The binder covers a patch of bacterial acylphosphatase formed by two helices and the loops beside them. It is a minibinder of 94 residues, and its first two helices make most of the contact.

Target sequence: MRTYQADVDGRVQGVCFRAWTREVARMLGVRGYVRNRADGRVRVVAQGDEQALERLARELRRGAPLARVSEVREEYIESEEVFKNFEVRY

Starting binder sequence: EEEEEEEEEEEEEEKIFRLKVNLRMLRNIVEEMEGGDYKSEFDDEEIEHLVIAFLLLKKRFGRTFMGDEAKEIMKKLVKYNPSLKDIYDEFFNQ

In silico complex, binder last:
Amino acid sequence: MRTYQADVDGRVQGVCFRAWTREVARMLGVRGYVRNRADGRVRVVAQGDEQALERLARELRRGAPLARVSEVREEYIESEEVFKNFEVRY
Amino acid sequence: EEEEEEEEEEEEEEKIFRLKVNLRMLRNIVEEMEGGDYKSEFDDEEIEHLVIAFLLLKKRFGRTFMGDEAKEIMKKLVKYNPSLKDIYDEFFNQ
Repeated sequence: MRTYQADVDGRVQGVCFRAWTREVARMLGVRGYVRNRADGRVRVVAQGDEQALERLARELRRGAPLARVSEVREEYIESEEVFKNFEVRY
Repeated sequence: EEEEEEEEEEEEEEKIFRLKVNLRMLRNIVEEMEGGDYKSEFDDEEIEHLVIAFLLLKKRFGRTFMGDEAKEIMKKLVKYNPSLKDIYDEFFNQ
């Protein structure tokens, strides 16, 4: 299964980015998770239809209202994991 | 001509989408507070910033867009976070 994966860099931790991403994903019908990385980036992993994932990618580049996104490094990977909801992981 | 019109429609749709996301976040906060679960995902400063961001975006669509729901959510937020009263008064009591 194709899975969208992004690492979001910038001022993205401590600015409600994970909660914001969860709500964006739920509105788009996208499943997966978001978590903070130890290096200050935010990791997003998502599954959904192509248009929903493209919209998610656009929203990640814009970022949560309080965030300042400097870069989104994204790719599609092959994964056997199947997500049933979208959650914040720690 | 049609391409400019499509671009403006997409830009407005994106702003409406962002308003809806922000409102959902605020609604979720209110529901956590009303449910007796004091521990929100957000601290008071983060809630204030979300409210300001939402209201600034909403300002572009006039005070009546999503108005009843937005006003009710804001009333509840002020109840639990009195520091929001000045912001509420600025946007809803003219």

The target offers nonpolar side chains at Trp20, Val24, Met27, Leu28, Pro65 and Leu66, and charges at Glu23, Arg55, Glu59 and Arg62. All structures and outcomes here are computed predictions, not measurements.

Each step mutates the baseline, the best design so far, and carries forward only where stated. Residues belong to the binder unless marked as the target's.

## Step 1: Position 18

Q: Would you expect methionine in place of Arg18 to help this binder engage the target?

A: No, predicted engagement seems unaffected. Arg18, in the first helix, lies near the like charge of target Arg62. Methionine packs against that residue without repulsion, but Glu14 gains both a salt bridge to target Arg55 and an unfavorable neighbor in target Glu59. The changes may cancel.

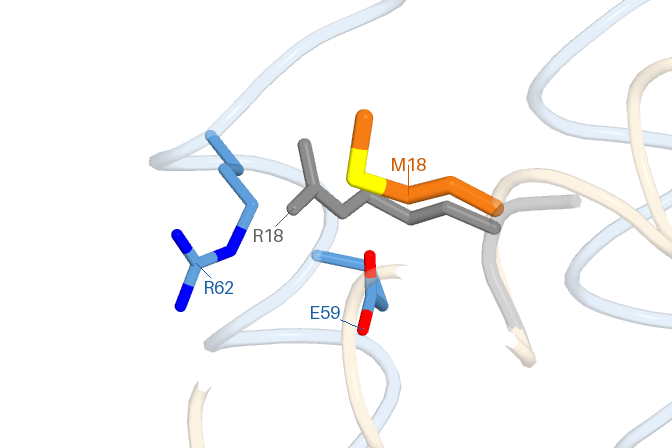
Methionine in place of Arg18 near target Glu59 and Arg62, with the old side chain gray, the new one orange and target residues blue. Throughout, dashed lines are the polar contacts of just the one model drawn; the text follows the consensus of the predictions, so the two can differ.

## Step 2: Positions 18 and 46

Q: With alanine in place of Arg18 and aspartate in place of Glu46, is the binder stronger or weaker?

A: Neither; predicted binding is comparable. Ala18 has no stable contact, and the shorter Asp46, in the second helix, only grazes target Cys16, where glutamate packed. Neither original side chain seems to contribute much at this stage.

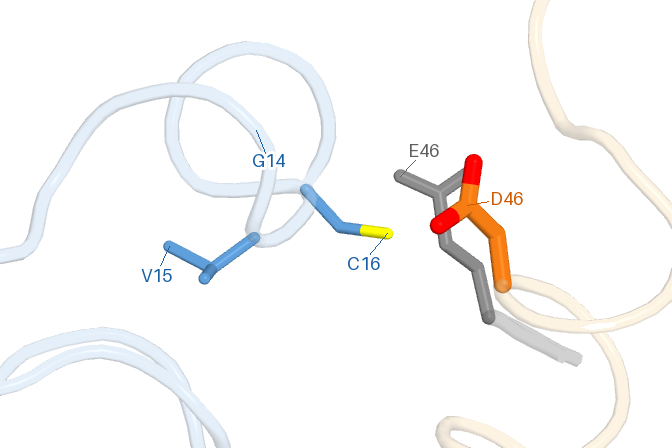
Aspartate in place of Glu46, beside target Gly14, Val15 and Cys16.

## Step 3: Positions 16 and 22

Q: Suppose we introduce leucine in place of Ile16 and methionine in place of Asn22. What happens to binding?

A: Predicted binding increases, and both mutations enter the baseline. Position 16 has no lasting contact either way. Asn22 merely brushed target Trp20 and Pro65, whereas methionine packs against the proline's nonpolar ring. Arg18 also gains a salt bridge to target Glu59 and a hydrogen bond to the backbone of target Gly63. These contacts plausibly explain the gain, though the two mutations cannot be separated.

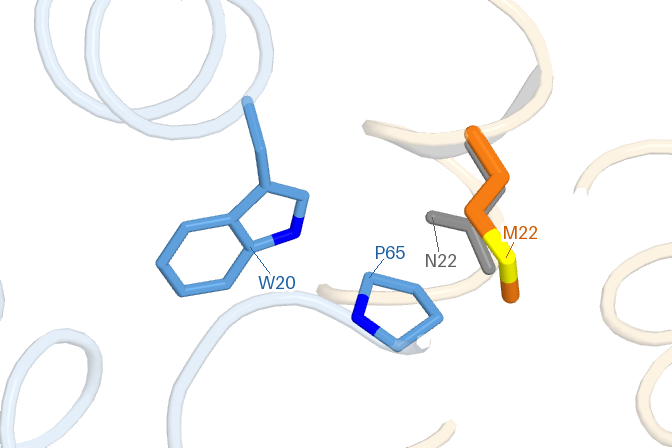
Methionine in place of Asn22, with target Trp20 and Pro65.

## Step 4: Position 46

Q: Should asparagine in place of Glu46 help engagement?

A: Yes, it is predicted to help, and it joins the baseline. Asparagine keeps the packing against target Cys16 and adds a hydrogen bond to the backbone of target Gly14. Its amide can donate hydrogen bonds, unlike a charged carboxylate, which may be why it suits this loop.

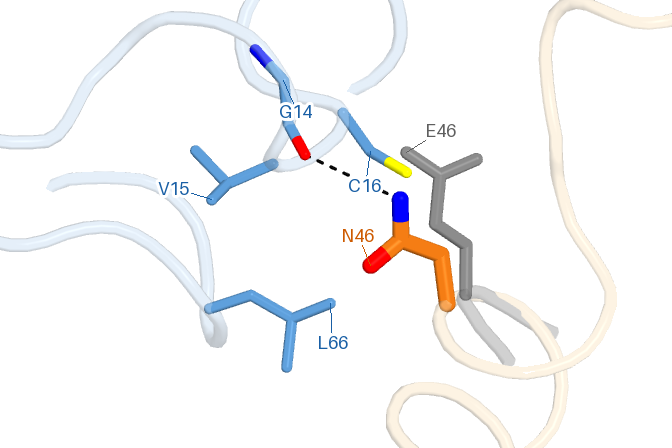
Asparagine in place of Glu46, near target Gly14, Cys16 and Leu66.

## Step 5: Positions 14, 17 and 49

Q: Do serine in place of Glu14, arginine in place of Phe17 and isoleucine in place of His49 make a stronger or weaker binder?

A: Much weaker, by prediction. Glu14 paired with target Arg58 and Arg62, His49 lay against target Leu66, and Phe17 nestled among target Val24, Met27, Leu28, Arg55 and Glu59. The variant cannot be placed reliably, so its contacts are unknown. Putting a charge in Phe17's largely nonpolar site is one likely cause.

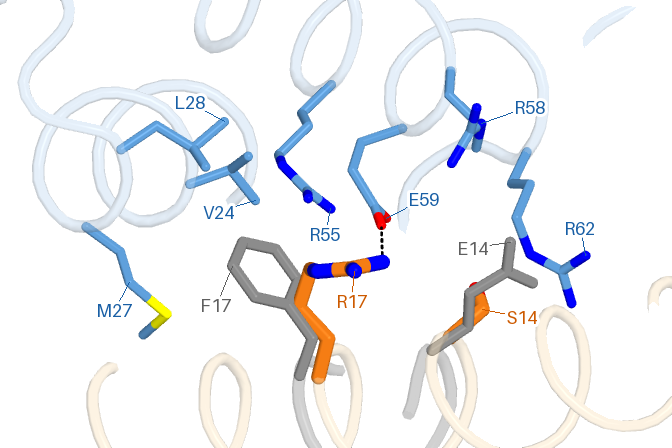
Arginine in place of Phe17 and serine in place of Glu14, with target Met27, Leu28, Arg58 and Arg62.

## Step 6: Positions 17 and 20

Q: What happens to binding with valine in place of Phe17 and glutamate in place of Lys20?

A: Predicted binding falls sharply. Glu20 rests on target Met27 as lysine did, but valine hardly reaches target Met27 and Glu59 and loses the ring's other contacts. It is probably too small, although the charge reversal may also matter.

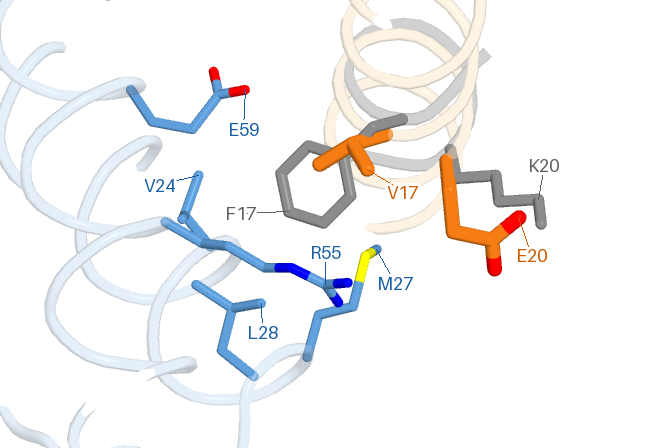
Valine in place of Phe17 and glutamate in place of Lys20, near target Val24, Met27 and Leu28.

## Step 7: Positions 22 and 46

Q: Would you expect glutamate in place of both Met22 and Asn46 to help?

A: No, it should hinder predicted engagement. Glu46 retains contact with target Cys16 but forfeits the hydrogen bond to target Gly14, undoing step 4. Glu22 still packs against target Pro65, now bringing a charge to a nonpolar ring; whether that adds to the loss is unclear.

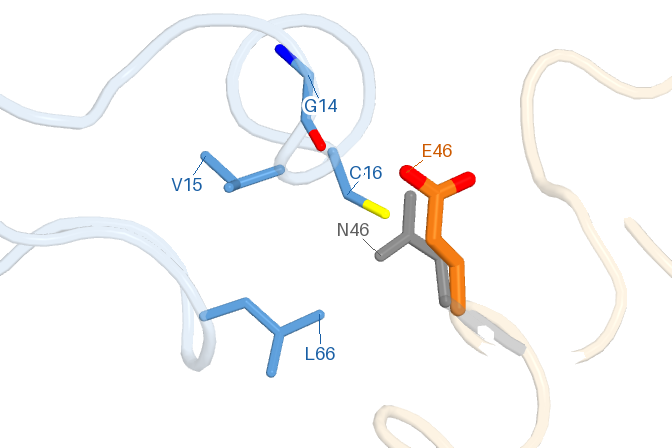
Glutamate in place of Asn46, beside target Gly14 and Cys16.

## Step 8: Positions 1 and 49

Q: With histidine in place of Glu1 and arginine in place of His49, would you call the binder stronger or weaker?

A: Stronger, as modelled, and both carry forward. Position 1 makes no persistent contact before or after. Arg49 keeps histidine's packing against target Leu66, and Asn46 now reaches that leucine too. This may outweigh the new proximity of Arg49 to positively charged target Arg11, but the contacts explain the gain only partly.

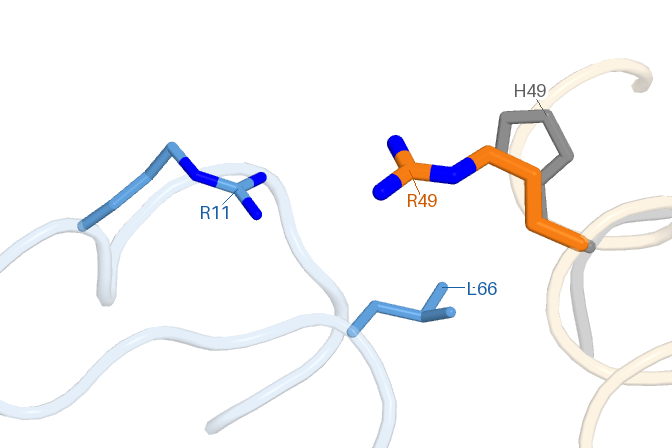
Arginine in place of His49, with target Arg11 and Leu66.

## Step 9: Positions 18 and 50

Q: Suppose we introduce lysine in place of Arg18 and arginine in place of Leu50. How does binding respond?

A: Predicted binding drops steeply. Arg18 bridged to target Glu59, packed along target Arg62 and hydrogen-bonded to target Gly63. Lysine keeps the charge but only skims the first two, suggesting that arginine's reach and branched tip matter. Leu50 scarcely met target Pro65 and Leu66; Arg50 packs against target Cys16 and could share the blame.

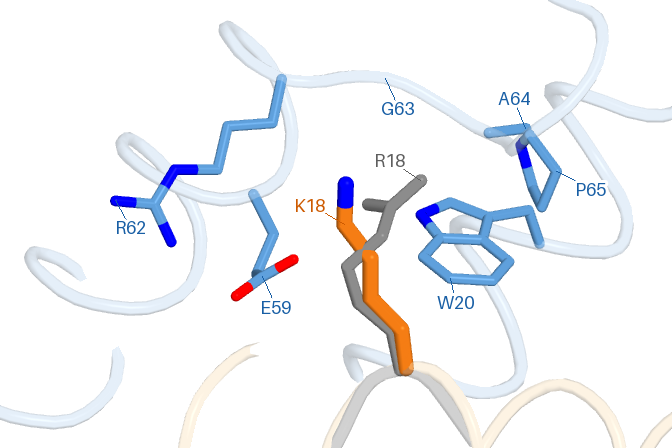
Lysine in place of Arg18, near target Glu59, Arg62 and Gly63.

## Step 10: Positions 17 and 18

Q: Should methionine in place of Phe17 and glutamine in place of Arg18 help engagement?

A: No, they are predicted to hinder it severely. Methionine keeps most of the ring's partners but misses target Val24. Glutamine packs against target Arg62, as Glu14 now does, yet loses the salt bridge and backbone hydrogen bond. Either loss could be responsible.

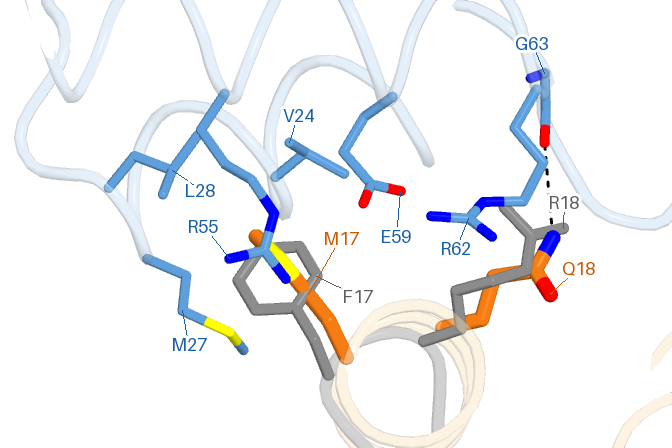
Methionine in place of Phe17 and glutamine in place of Arg18, with target Val24, Glu59, Arg62 and Gly63.

## Step 11: Positions 13, 17 and 22

Q: Do glutamine in place of Glu13, leucine in place of Phe17 and phenylalanine in place of Met22 strengthen or weaken the binder?

A: They weaken predicted binding greatly. Neutral Gln13 gives up the salt bridge to target Arg55, and Leu17 no longer packs against target Val24 or Arg55. Phe22 adds target Trp20 to its contact with target Pro65, and Val21 reaches target Glu23, apparently without compensating.

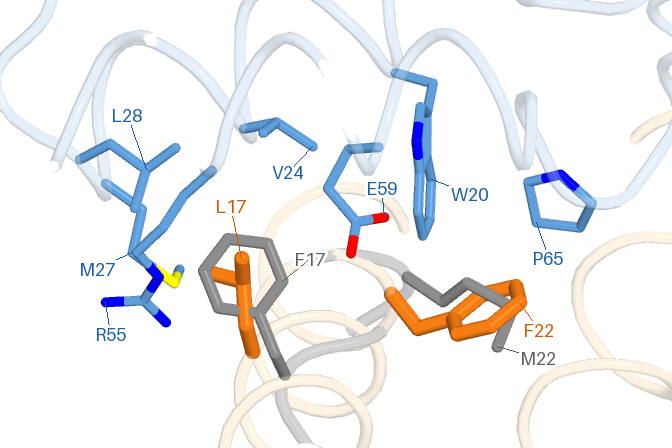
Leucine in place of Phe17 and phenylalanine in place of Met22, near target Trp20, Val24, Arg55 and Pro65.

## Step 12: Positions 14, 18 and 41

Q: What happens with glycine in place of Glu14, phenylalanine in place of Arg18 and tryptophan in place of Glu41?

A: Predicted binding decreases. Position 14 trades its salt bridge with target Arg62 for a backbone hydrogen bond. Phe18 packs against target Trp20, Arg62, Ala64 and Pro65 but lacks arginine's polar links. Loop residue 41 exchanges a salt bridge to the target's own Arg18 for packing against target Val88 and Tyr90. The added packing seems not to repay the lost charge pairs.

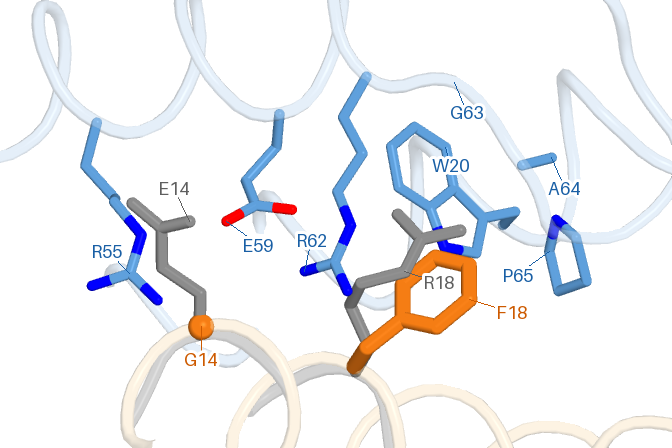
Phenylalanine in place of Arg18 and glycine in place of Glu14, with target Trp20, Arg62 and Pro65.

## Step 13: Positions 21, 25 and 50

Q: Would you expect histidine in place of Val21, tyrosine in place of Met25 and isoleucine in place of Leu50 to help?

A: No, predicted engagement suffers badly. Val21 fitted against target Trp20, Val24 and Met27, and Met25 against target Ala19 and Trp20, while Leu50 made only marginal contact. No dependable binding arrangement emerges for the variant. Bulkier, more polar rings may crowd this nonpolar surface.

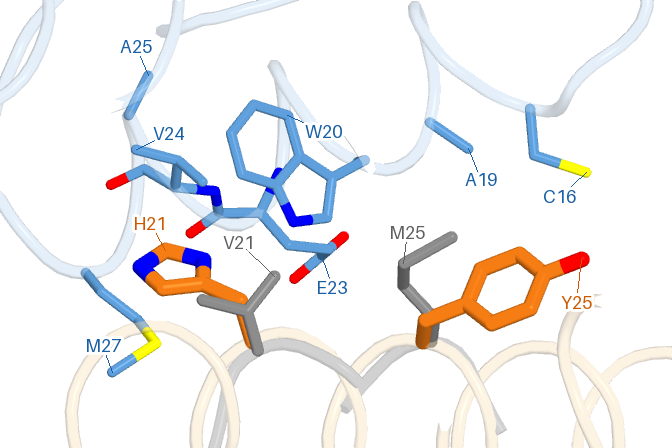
Histidine in place of Val21 and tyrosine in place of Met25, laid onto the earlier design's pose near target Ala19, Trp20 and Val24.

## Step 14: Positions 18, 41 and 46

Q: With leucine in place of Arg18, aspartate in place of Glu41 and histidine in place of Asn46, is the binder stronger or weaker?

A: Far weaker, as computed. Leu18 packs against target Arg62 and Pro65 without arginine's polar bonds, and the shorter Asp41 loses the bridge to target Arg18. His46 keeps target Cys16 but loses target Gly14 and Leu66. All three shed polar contacts, so each is a suspect.

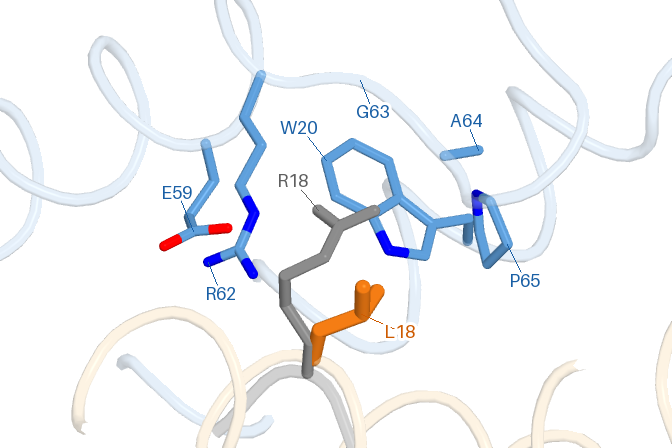
Leucine in place of Arg18, near target Glu59, Arg62 and Pro65.

## Step 15: Positions 18 and 41

Q: Suppose we introduce tryptophan in place of Arg18 and arginine in place of Glu41. What happens to binding?

A: Predicted binding decreases sharply. Tryptophan covers target Trp20, Arg62, Ala64 and Pro65 but loses the bonds to target Glu59 and Gly63. Arg41 cannot pair with target Arg18 and just brushes target Tyr90. Again, bulk seems a poor exchange for polar partners.

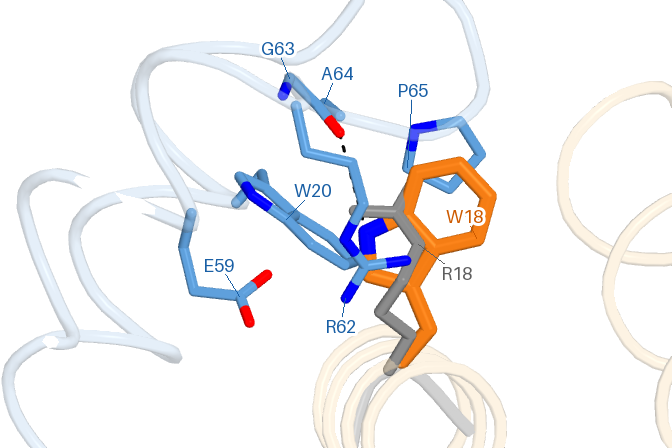
Tryptophan in place of Arg18, with target Trp20, Arg62, Ala64 and Pro65.

## Step 16: Positions 17 and 50

Q: Should tryptophan in place of Phe17 and methionine in place of Leu50 help engagement?

A: No, predicted engagement is much poorer. Tryptophan keeps all of phenylalanine's partners, and Met50 packs against target Cys16 and Leu66, where leucine had little contact. Glu14 gains a bridge to target Arg55 but nears target Glu59. These contacts do not explain so large a loss; the bigger ring may fit awkwardly.

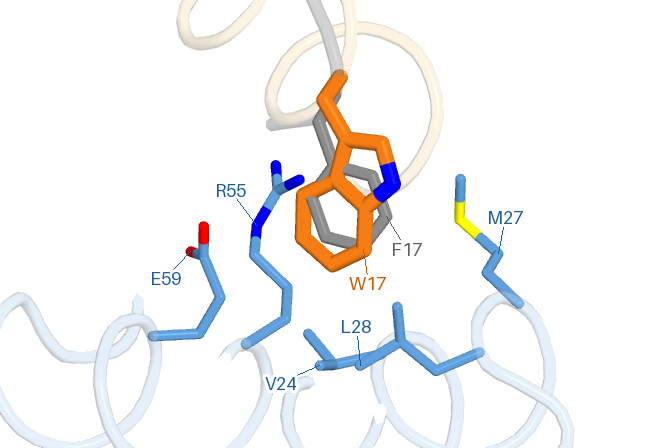
Tryptophan in place of Phe17, among target Val24, Met27, Leu28, Arg55 and Glu59.

## Step 17: Positions 15, 53 and 81

Q: Do glutamate in place of Lys15, lysine in place of Ala53 and glutamine in place of Asn81 make a stronger or weaker binder?

A: Stronger, by prediction, and all three carry forward. Lys15 had no stable contact, whereas Glu15 takes over the bridge to target Arg62 from Glu14. Ala53 only grazed target Pro65; lysine's long hydrocarbon stem packs against both that residue and target Leu66. Val21 also gains contact with target Glu23, while position 81 stays uninvolved. Better charge matching and fuller packing could both contribute.

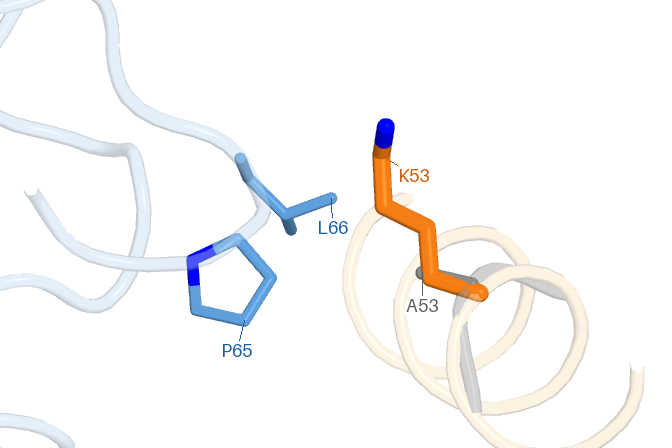
Lysine in place of Ala53, beside target Pro65 and Leu66.

## What this target wants

The best design combines steps 3, 4, 8 and 17. Its interface is modelled with confidence, and its predicted binding is far better than the starting binder's.

Final binder sequence: HEEEEEEEEEEEEEELFRLKVMLRMLRNIVEEMEGGDYKSEFDDENIERLVIKFLLLKKRFGRTFMGDEAKEIMKKLVKYQPSLKDIYDEFFNQ

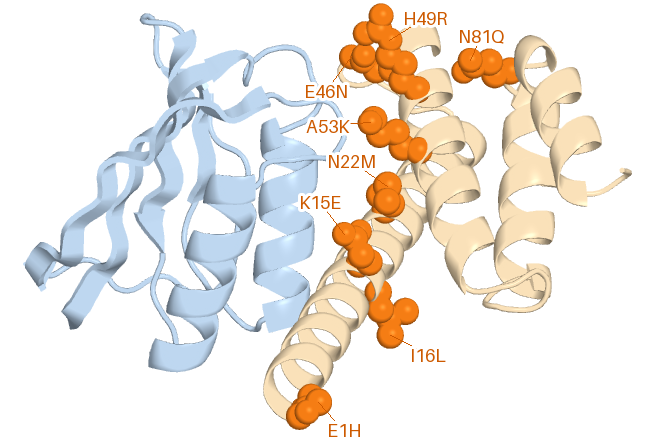
The final complex, with the target pale blue, the binder pale orange and side chains that differ from the start as orange spheres.

Along the first helix, the predictions favor a nonpolar core: Phe17 against target Val24, Met27 and Leu28, compact Val21 and flexible Met25 against target Trp20, and Met22 against target Pro65. Around it, Glu13 and Glu15 pair with target Arg55 and Arg62, while Arg24 and Asn28 meet target Glu23. Arginine is favored at position 18 once it reaches target Glu59 and Gly63.

Along the second helix, they favor asparagine at position 46 for the backbone of target Gly14, the only gain traced to a single mutation. Long side chains at 49 and 53 appear to suit target Leu66 and Pro65.

The predictions argue against replacing Phe17, disturbing Arg18 once its polar bonds have formed, putting polar rings at 21 and 25, or returning an acid to 46. These warnings rest largely on combined mutations, so individual blame remains uncertain.